Nanobody substitutions against a CdiI immunity protein

The target is a CdiI immunity protein domain-containing protein from Alicyclobacillus cellulosilyticus. The site is a mostly helical surface that mixes charged and hydrophobic side chains.

Target sequence: MRSHLQYGEVINLIMENLNHLKDFLVGYWHMDVESTESGLKDVFKEMDKDAIQKMVLLIDRFLGSTDIDEDKIKFIEYCTDVYYPDMEPIQWLKHIREKLYDYVVRH

Starting binder, a nanobody of 116 residues: QVQLVESGGGLVQPGGRLRLSCAASGFLFVGFTMQWYRQSPGTERELVAAISARRGKTDYGDSVKGRFTISRDNAKTTVYLEMNSLKPEDTATYYCSAKNRLDEYWGRGTQVTVSS

Predicted starting complex, target first:
């Protein structure tokens, strides 16, 4: 049964559910980071395997949500200060997800 | 829901020591710079110590250098302030703060009183 939540309530629920993903993207992909790979190096140094695995699941939930792509792109751009060379934001986040997953599998 | 809860404050004699703790929840602790501020009545809030997220780089206010040590335990999502050689001028409410590029969170504070 679909909820009849108002627009403001939907946005608040989306942001609350994505707060950990927001913190992750903001924390590792800020203006001081030289590259996507430099950010990943910091992730692997600072987060343990279980935390990285949970982040993979959160990214998958975000990417698989029913939100339109334009809203997903806006969220990623808001969090990362537009730090993704030559990639569309959703494509970039899929790339990050694959690197995190590969790390969890190999270690 | 974001929470920062300071503890460990109290009354201590000059030359004494205290250890403050700030337990954090509701955000990705490892990605935030953690800070301690303090404020006495009638003064502006001043930075006491900070510890960065990534490299654990520490910074201290001039008046506490060599006496205070900030540290963090990412597994316990807790930041600490070890205070040694306490002086009456260290009397203040001490606040824990968490900051990244987009967000800044504050605790309610814990009182430290250094008096005979």
């Amino acid at each position: 049964m679909r909820s009849h939540l108002q627009y403001g309530e939907v946005i608040n629920l989306i942001m609350e559910n994505l707060n950990h993903l927001k913190d992750f993207l903001v924390g590792y992909w800020h203006m001081d980071v030289e590259s996507t790979e430099s950010g990943l190096k910091d992730v692997f140094k600072e987060m343990d395997k279980d935390a990285i695995q949970k982040m993979v699941l959160l990214i998958d939930r975000f990417l698989g949500s029913t939100d339109i792509d334009e809203d997903k792109i806006k969220f990623i751009e808001y969090c990362t200060d537009v730090y993704y060379p030559d990639m569309e934001p959703i494509q970039w986040l899929k790339h990050i997800r694959e690197k995190l997953y590969d790390y969890v599998v190999r270690h | 829901q974001v929470q920062l809860v300071e503890s460990g404050g109290g009354l201590v004699q000059p030359g004494g020591r205290l250890r403050l703790s700030c337990a954090a929840s509701g955000f990705l602790f490892v990605g935030f710079t953690m800070q301690w501020y303090r404020q006495s009545p009638g003064t502006e809030r001043e930075l006491v110590a900070a510890i960065s997220a990534r490299r654990g780089k520490t910074d201290y206010g001039d008046s506490v250098k060599g006496r205070f040590t900030i540290s963090r335990d990412n597994a316990k999502t807790t930041v600490y302030l070890e205070m040694n050689s306490l002086k009456p001028e260290d009397t203040a409410t001490y606040y824990c703060s968490a900051k990244n590029r987009l967000d800044e969170y504050w605790g309610r504070g814990t009182q430290v009183t250094v008096s005979s």

Numbering is sequential along each chain and follows no antibody scheme. All structures and outcomes here are computed, and none has been tested in the laboratory. Each trial alters the parent, meaning the best design so far. The first parent is the starting nanobody, which has no reliable predicted position on the target.

1. Does G26F/A53F improve predicted affinity for the target? No, it drops. The substitutions put aromatic rings at small positions in the binding loops CDR1 and CDR2. Neither design docks convincingly, so contacts cannot explain the difference, and the starting design stays.

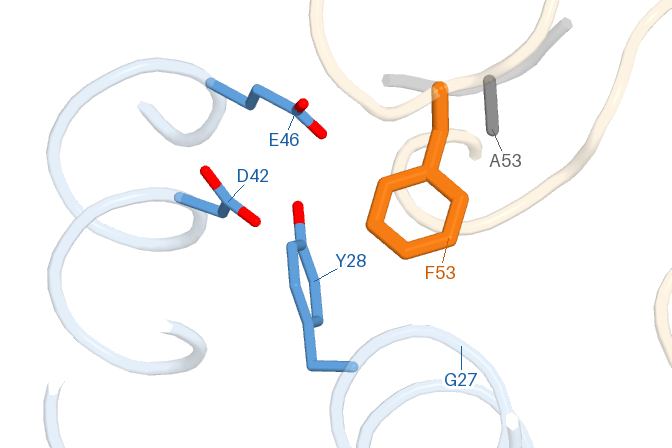
A53F is shown with the old side chain in gray, the new one in orange, and target Gly27, Tyr28, Asp42 and Glu46 in blue. In every panel, a dashed line is a polar contact in that particular model; the text follows the consensus of the predictions, so the two can differ.

2. Does G31A/R54S raise, lower or preserve predicted binding? It raises it greatly, and this becomes the parent. The nanobody now takes a definite position, with its Ala31 brushing target Asp23, Gly27 and Tyr28, and its Ser54 brushing target Asp42, Lys45 and Glu46. Alanine may steady CDR1, and serine may fit where arginine is too long, but neither is tested alone.

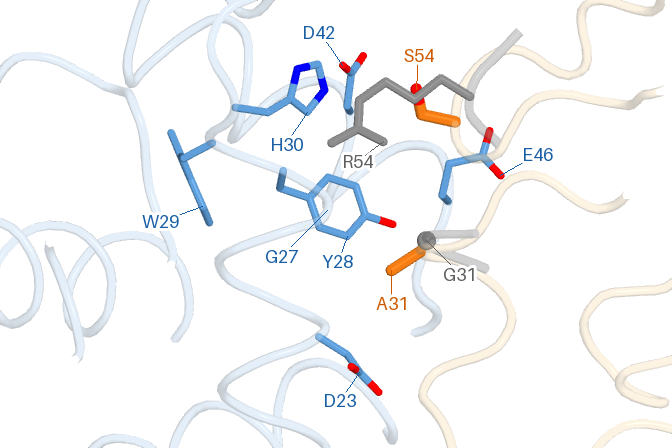
G31A/R54S is shown with target Asp23, Gly27, Tyr28, Asp42 and Glu46.

3. Is modelled binding better after N100D/L102T? No, it is far worse. In the parent's CDR3, Asn100 rests against target Val26, and Leu102 against target Val26 and Tyr78. The variant has no dependable placement. Adding charge and shrinking a hydrophobic side chain probably suit this nonpolar patch poorly.

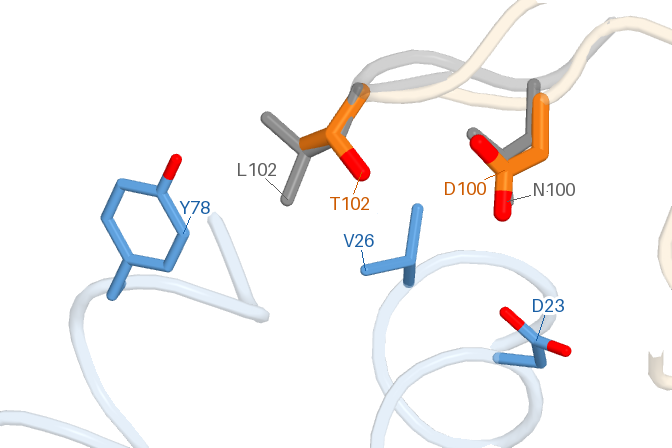
N100D/L102T is overlaid on the parent's pose beside target Asp23, Val26 and Tyr78.

4. Is the L28F/S54R variant predicted to bind worse than the parent? Yes, much worse. The parent's Leu28 nestles against target His20, Asp23 and Phe24, and its backbone hydrogen-bonds to that aspartate. Docking becomes uncertain in the variant. Phenylalanine may crowd this spot, or the restored arginine may be too large for binder position 54.

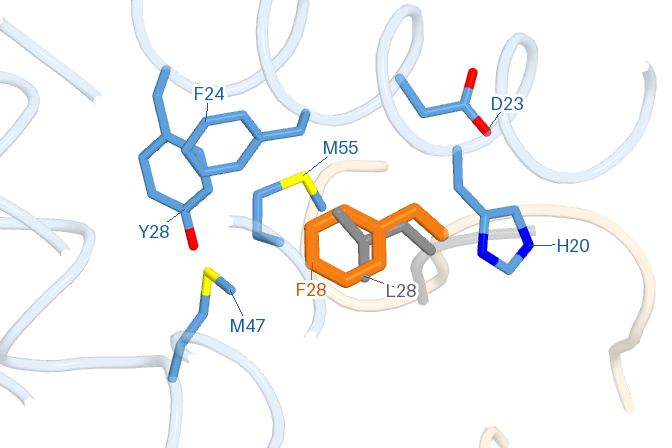
L28F is shown among target His20, Asp23, Phe24, Tyr28, Met47 and Met55.

5. Does R101F/L102Y improve computed affinity? No, it drops sharply. Binder Arg101 forms a salt bridge with target Asp81 and hydrogen-bonds to the backbone of target Tyr78 and Cys79. A phenylalanine side chain can do neither, and tyrosine may overfill the space of binder Leu102. The variant cannot be placed reliably.

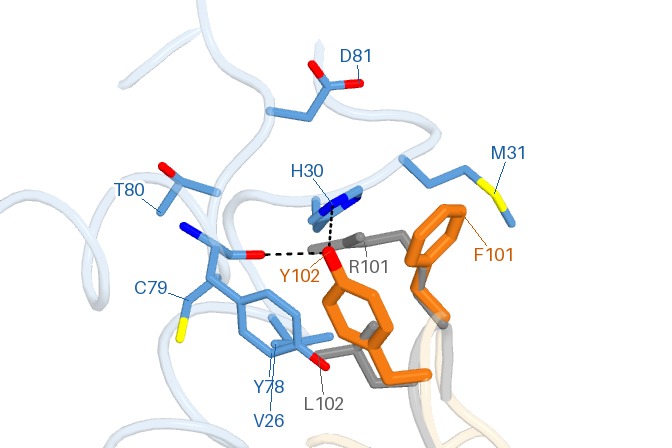
R101F/L102Y is shown with target Val26, Tyr78, Cys79 and Asp81.

6. Does F27Y/Y105F raise, lower or preserve modelled binding? It lowers it greatly. Binder residue 27 grazes target His20 and Asp23 with either ring, while binder residue 105 loses its faint contact with target Lys22 along with its hydroxyl. Binder Val30 also stops packing against target Glu46. These modest changes do not fully explain so large a drop.

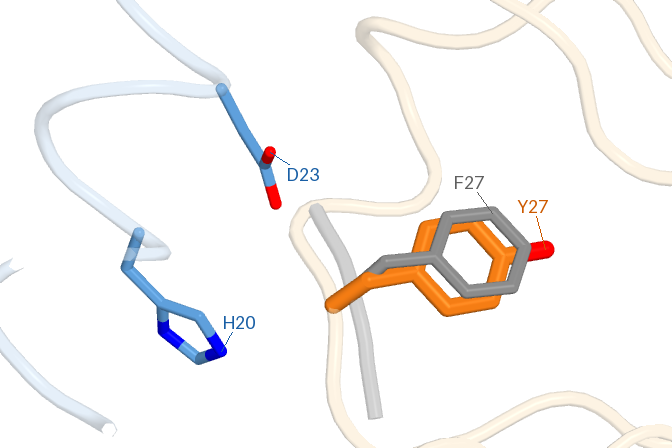
F27Y is shown beside target His20 and Asp23.

7. Is predicted binding better after L28Q/A53Y? No, it is much worse, and no clear docking remains. Glutamine puts a polar amide where binder Leu28 meets target His20 and Phe24, plausibly weakening hydrophobic packing. Tyrosine replaces binder Ala53, which only skims target Glu46, and its share of the loss is unknown.

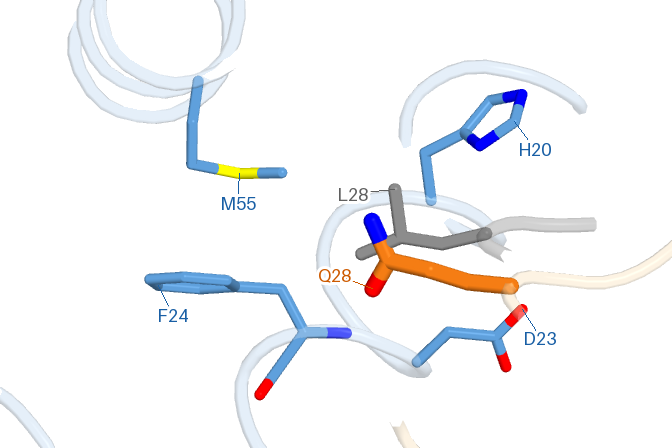
L28Q is shown with target His20, Asp23, Phe24 and Met55.

8. Is the G26L/R55V variant expected to bind worse than the parent? Yes, far worse, with no settled position. In the parent, Gly26 lightly meets target His20, and Arg55 lightly meets target Asp42 and Glu46. Such slight contacts explain little, though glycine's flexibility or arginine's charge near these acids may matter.

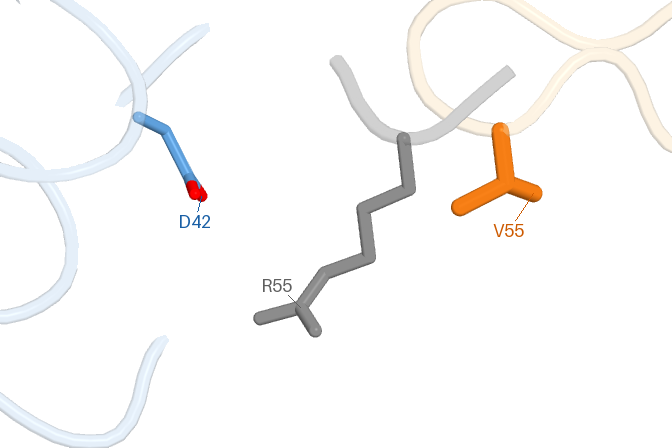
R55V is shown beside target Asp42.

9. Does D103N/Y105G improve predicted affinity? No, it falls steeply. Binder Asp103 forms a salt bridge with target Lys22, which binder Tyr105 also brushes. The variant gives up both the charge and the ring, and its placement is unreliable. Any relief of repulsion from nearby target Asp23 appears insufficient to compensate.

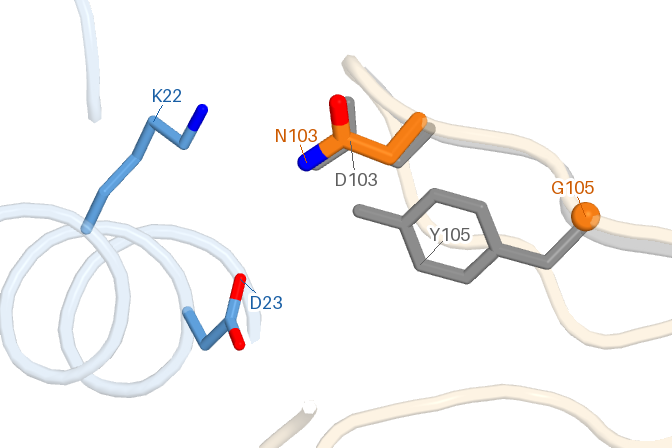
D103N/Y105G is shown with target Lys22 and Asp23.

10. Does V30L/N100S raise, lower or preserve computed binding? It lowers it. Binder residue 30 shifts its packing from target Glu46 to Met47, and binder Ala31 settles against target Asp23. However, binder Ser100 hardly reaches target Val26, where asparagine packs. That loss may outweigh the new contacts.

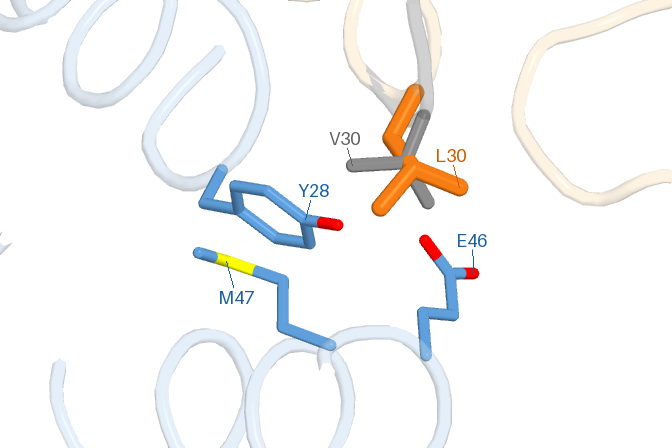
V30L is shown with target Tyr28, Glu46 and Met47.

11. Is modelled binding better after G26H/D103S? No, it is worse. Binder His26 only grazes target His20, as glycine does. Binder Ser103 hydrogen-bonds to target Lys22 in place of the salt bridge, which suggests that a neutral partner is a poorer match, although the histidine may also contribute.

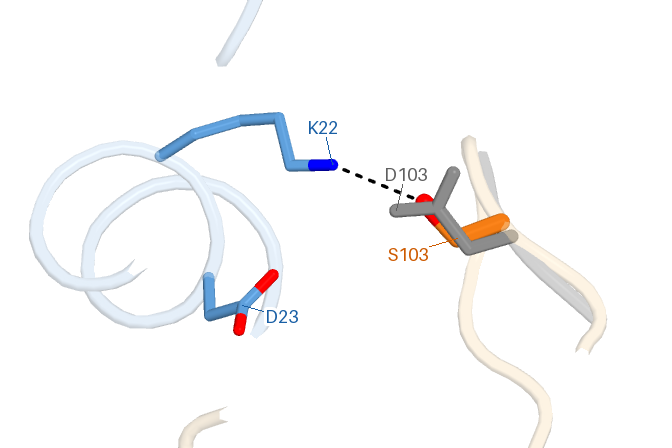
D103S is shown beside target Lys22 and Asp23.

12. Is the A53G/N100T variant predicted to bind worse than the parent? No, it is better, and both substitutions are carried forward. Binder residue 53 still skims target Glu46, and binder Thr100 keeps the packing against target Val26. Binder Leu102 now also lies against target Lys22 and Cys79. Branched threonine may shape CDR3 for a closer fit, but its effect cannot be separated from glycine's.

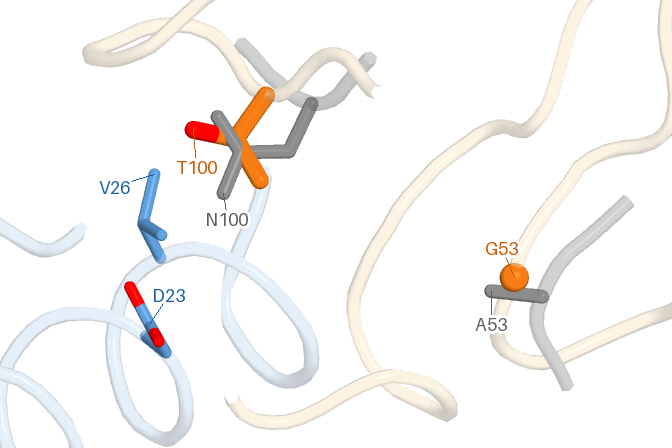
A53G/N100T is shown with target Asp23 and Val26.

13. Does F27W/G53A improve computed affinity? No, it drops a long way, and docking becomes doubtful. The parent's Phe27 sits at the edge of target His20 and Asp23, where tryptophan may be too bulky. The return to alanine near target Glu46 may cost something too.

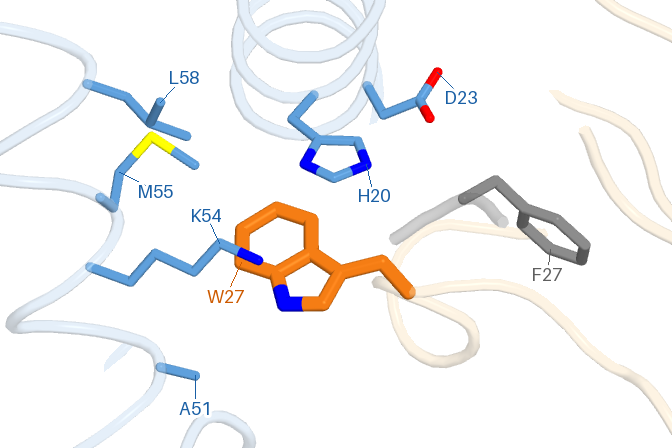
F27W is shown with target His20, Asp23, Lys54, Met55 and Leu58.

14. Does G53A/Y105F raise, lower or preserve predicted binding? It lowers it. Binder residue 53 keeps its slight contact with target Glu46, but binder Phe105 loses touch with target Lys22. Binder Ser54 gains packing against target Asp42, while binder Val30 loses it against target Glu46. Both losses echo trial 6, hinting that the tyrosine hydroxyl helps seat the nanobody.

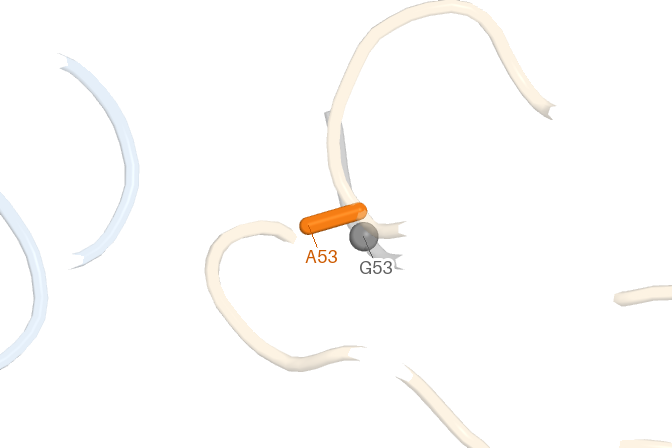
G53A is shown with no target residue close enough to draw.

15. Is computed binding better after A31R/S54V? No, it is far worse, with no trustworthy docking. The parent's Ala31 lies by target Asp23, Gly27 and Tyr28, and its Ser54 by target Gly27, His30, Asp42 and Glu46. Arginine may lack room, and valine offers those acids no hydroxyl to bond with.

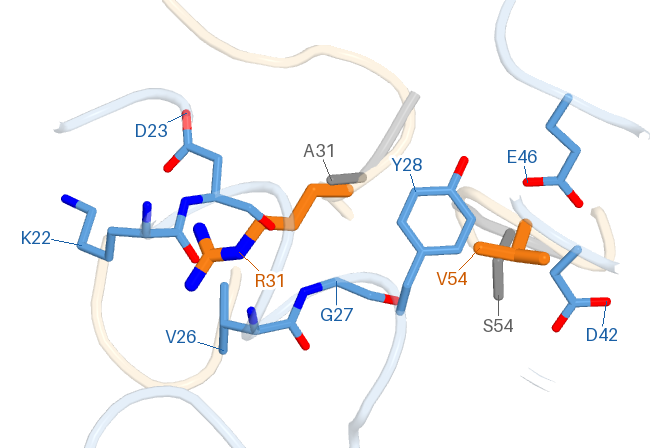
A31R/S54V is overlaid on the parent's pose near target Asp23, Gly27, Tyr28, Asp42 and Glu46.

16. Is the L28H/S54F variant expected to bind worse than the parent? Yes, much worse, and its position is unresolved. Histidine brings a polar ring to binder Leu28's seat against target Phe24, while phenylalanine brings nonpolar bulk to binder Ser54's acidic surroundings. Either mismatch could be responsible.

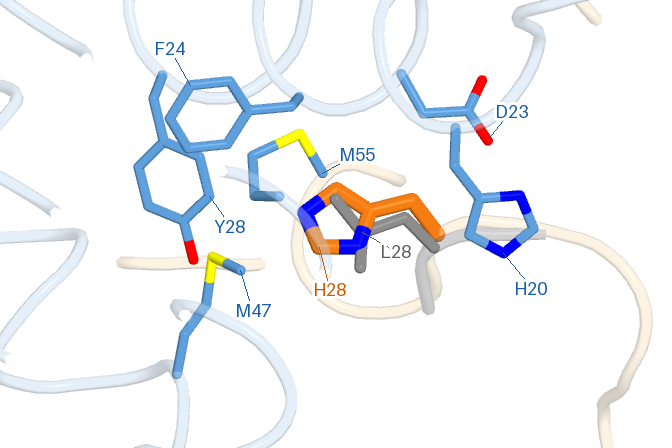
L28H is overlaid on the parent's pose among target His20, Asp23, Phe24 and Tyr28.

17. Does G26H/L102F improve modelled affinity? No, it drops heavily, leaving no clear placement. Binder Gly26 is marginal to target His20, but binder Leu102 fits among target Lys22, Val26, Tyr78 and Cys79. With threonine and tyrosine also appearing there in losing variants, leucine's shape may matter as much as its hydrophobicity.

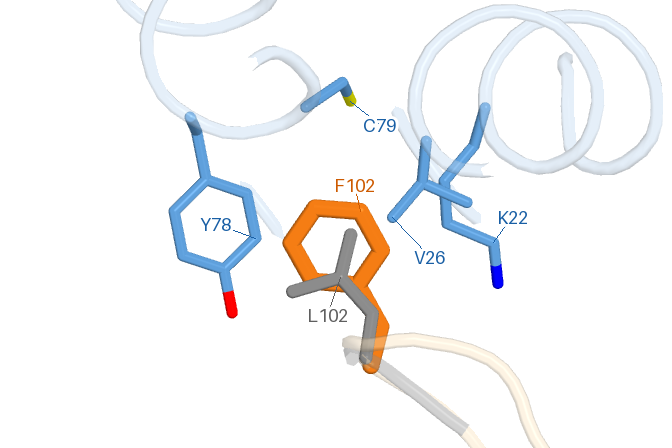
L102F is overlaid on the parent's pose among target Lys22, Val26, Tyr78 and Cys79.

18. Does L28V/A31Y raise, lower or preserve predicted binding? It lowers it greatly, and the variant docks unreliably. Valine may be too short to reproduce binder Leu28's packing against target His20 and Phe24. Tyrosine may crowd target Gly27 and Tyr28, which binder Ala31 just reaches.

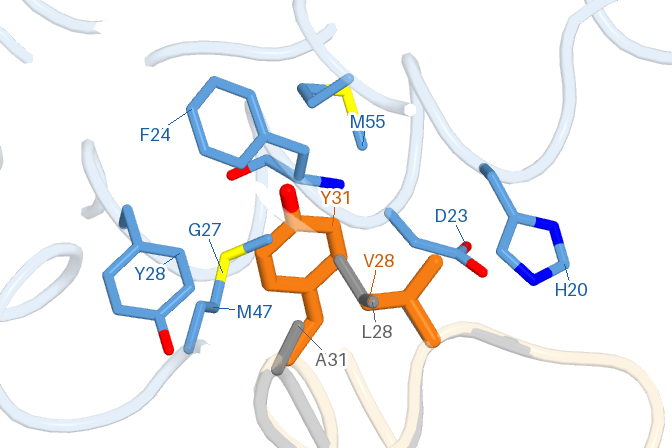
L28V/A31Y is overlaid on the parent's pose near target His20, Phe24, Gly27 and Tyr28.

19. Is predicted binding better after G53H/K57R? Yes, it is better, and both substitutions are kept. Where glycine merely skims target Glu46, binder His53 hydrogen-bonds to it and to the backbone of target Gly27, and packs against target Gly27 and Tyr28. Binder residue 57 makes no lasting contact before or after. Histidine's compact polar ring is therefore the likelier cause, though it is not tested alone.

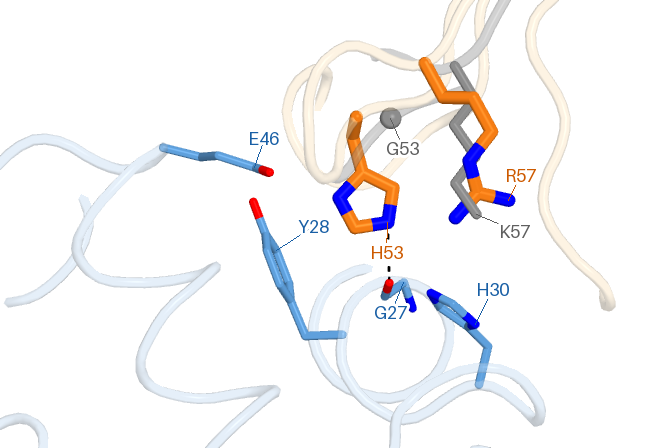
G53H/K57R is shown with target Gly27, Tyr28, His30 and Glu46.

The best design overall carries G31A/A53H/R54S/K57R/N100T. It has a confidently modelled interface and is predicted to bind far better than the starting nanobody.

Final sequence: QVQLVESGGGLVQPGGRLRLSCAASGFLFVAFTMQWYRQSPGTERELVAAISHSRGRTDYGDSVKGRFTISRDNAKTTVYLEMNSLKPEDTATYYCSAKTRLDEYWGRGTQVTVSS

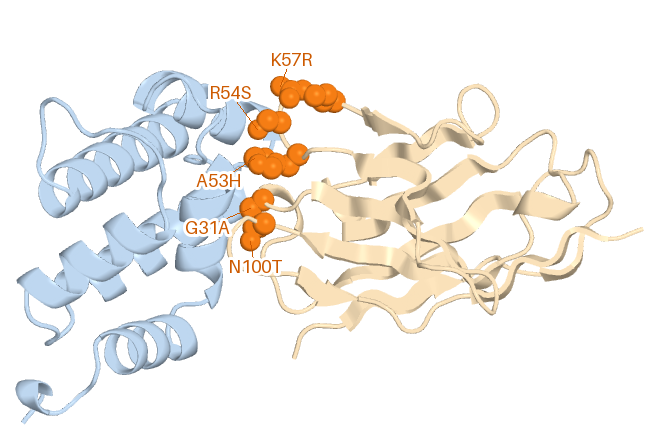
The whole complex is shown with the target in pale blue, the binder in pale orange, and side chains that differ from the start as orange spheres.

What does this target want from a binder? Because substitutions come in pairs, preferences at single positions are inferences. In CDR1, the predictions favor Leu28 against target His20, Asp23 and Phe24, with a small alanine at binder position 31. Binder Val30 and Phe32 add packing against target Met47 and Asp23, respectively. In CDR2, they favor hydrogen-bonding side chains: His53 reaching target Gly27 and Glu46, and a small Ser54 facing target Asp42.

In CDR3, the predictions favor Thr100 and Leu102 on the patch around target Val26, along with complementary charges: binder Arg101 for target Asp81, and binder Asp103 for target Lys22. They argue against removing those charges, replacing either leucine, enlarging binder residues 26, 27, 31 or 54, or taking the hydroxyl from binder Tyr105.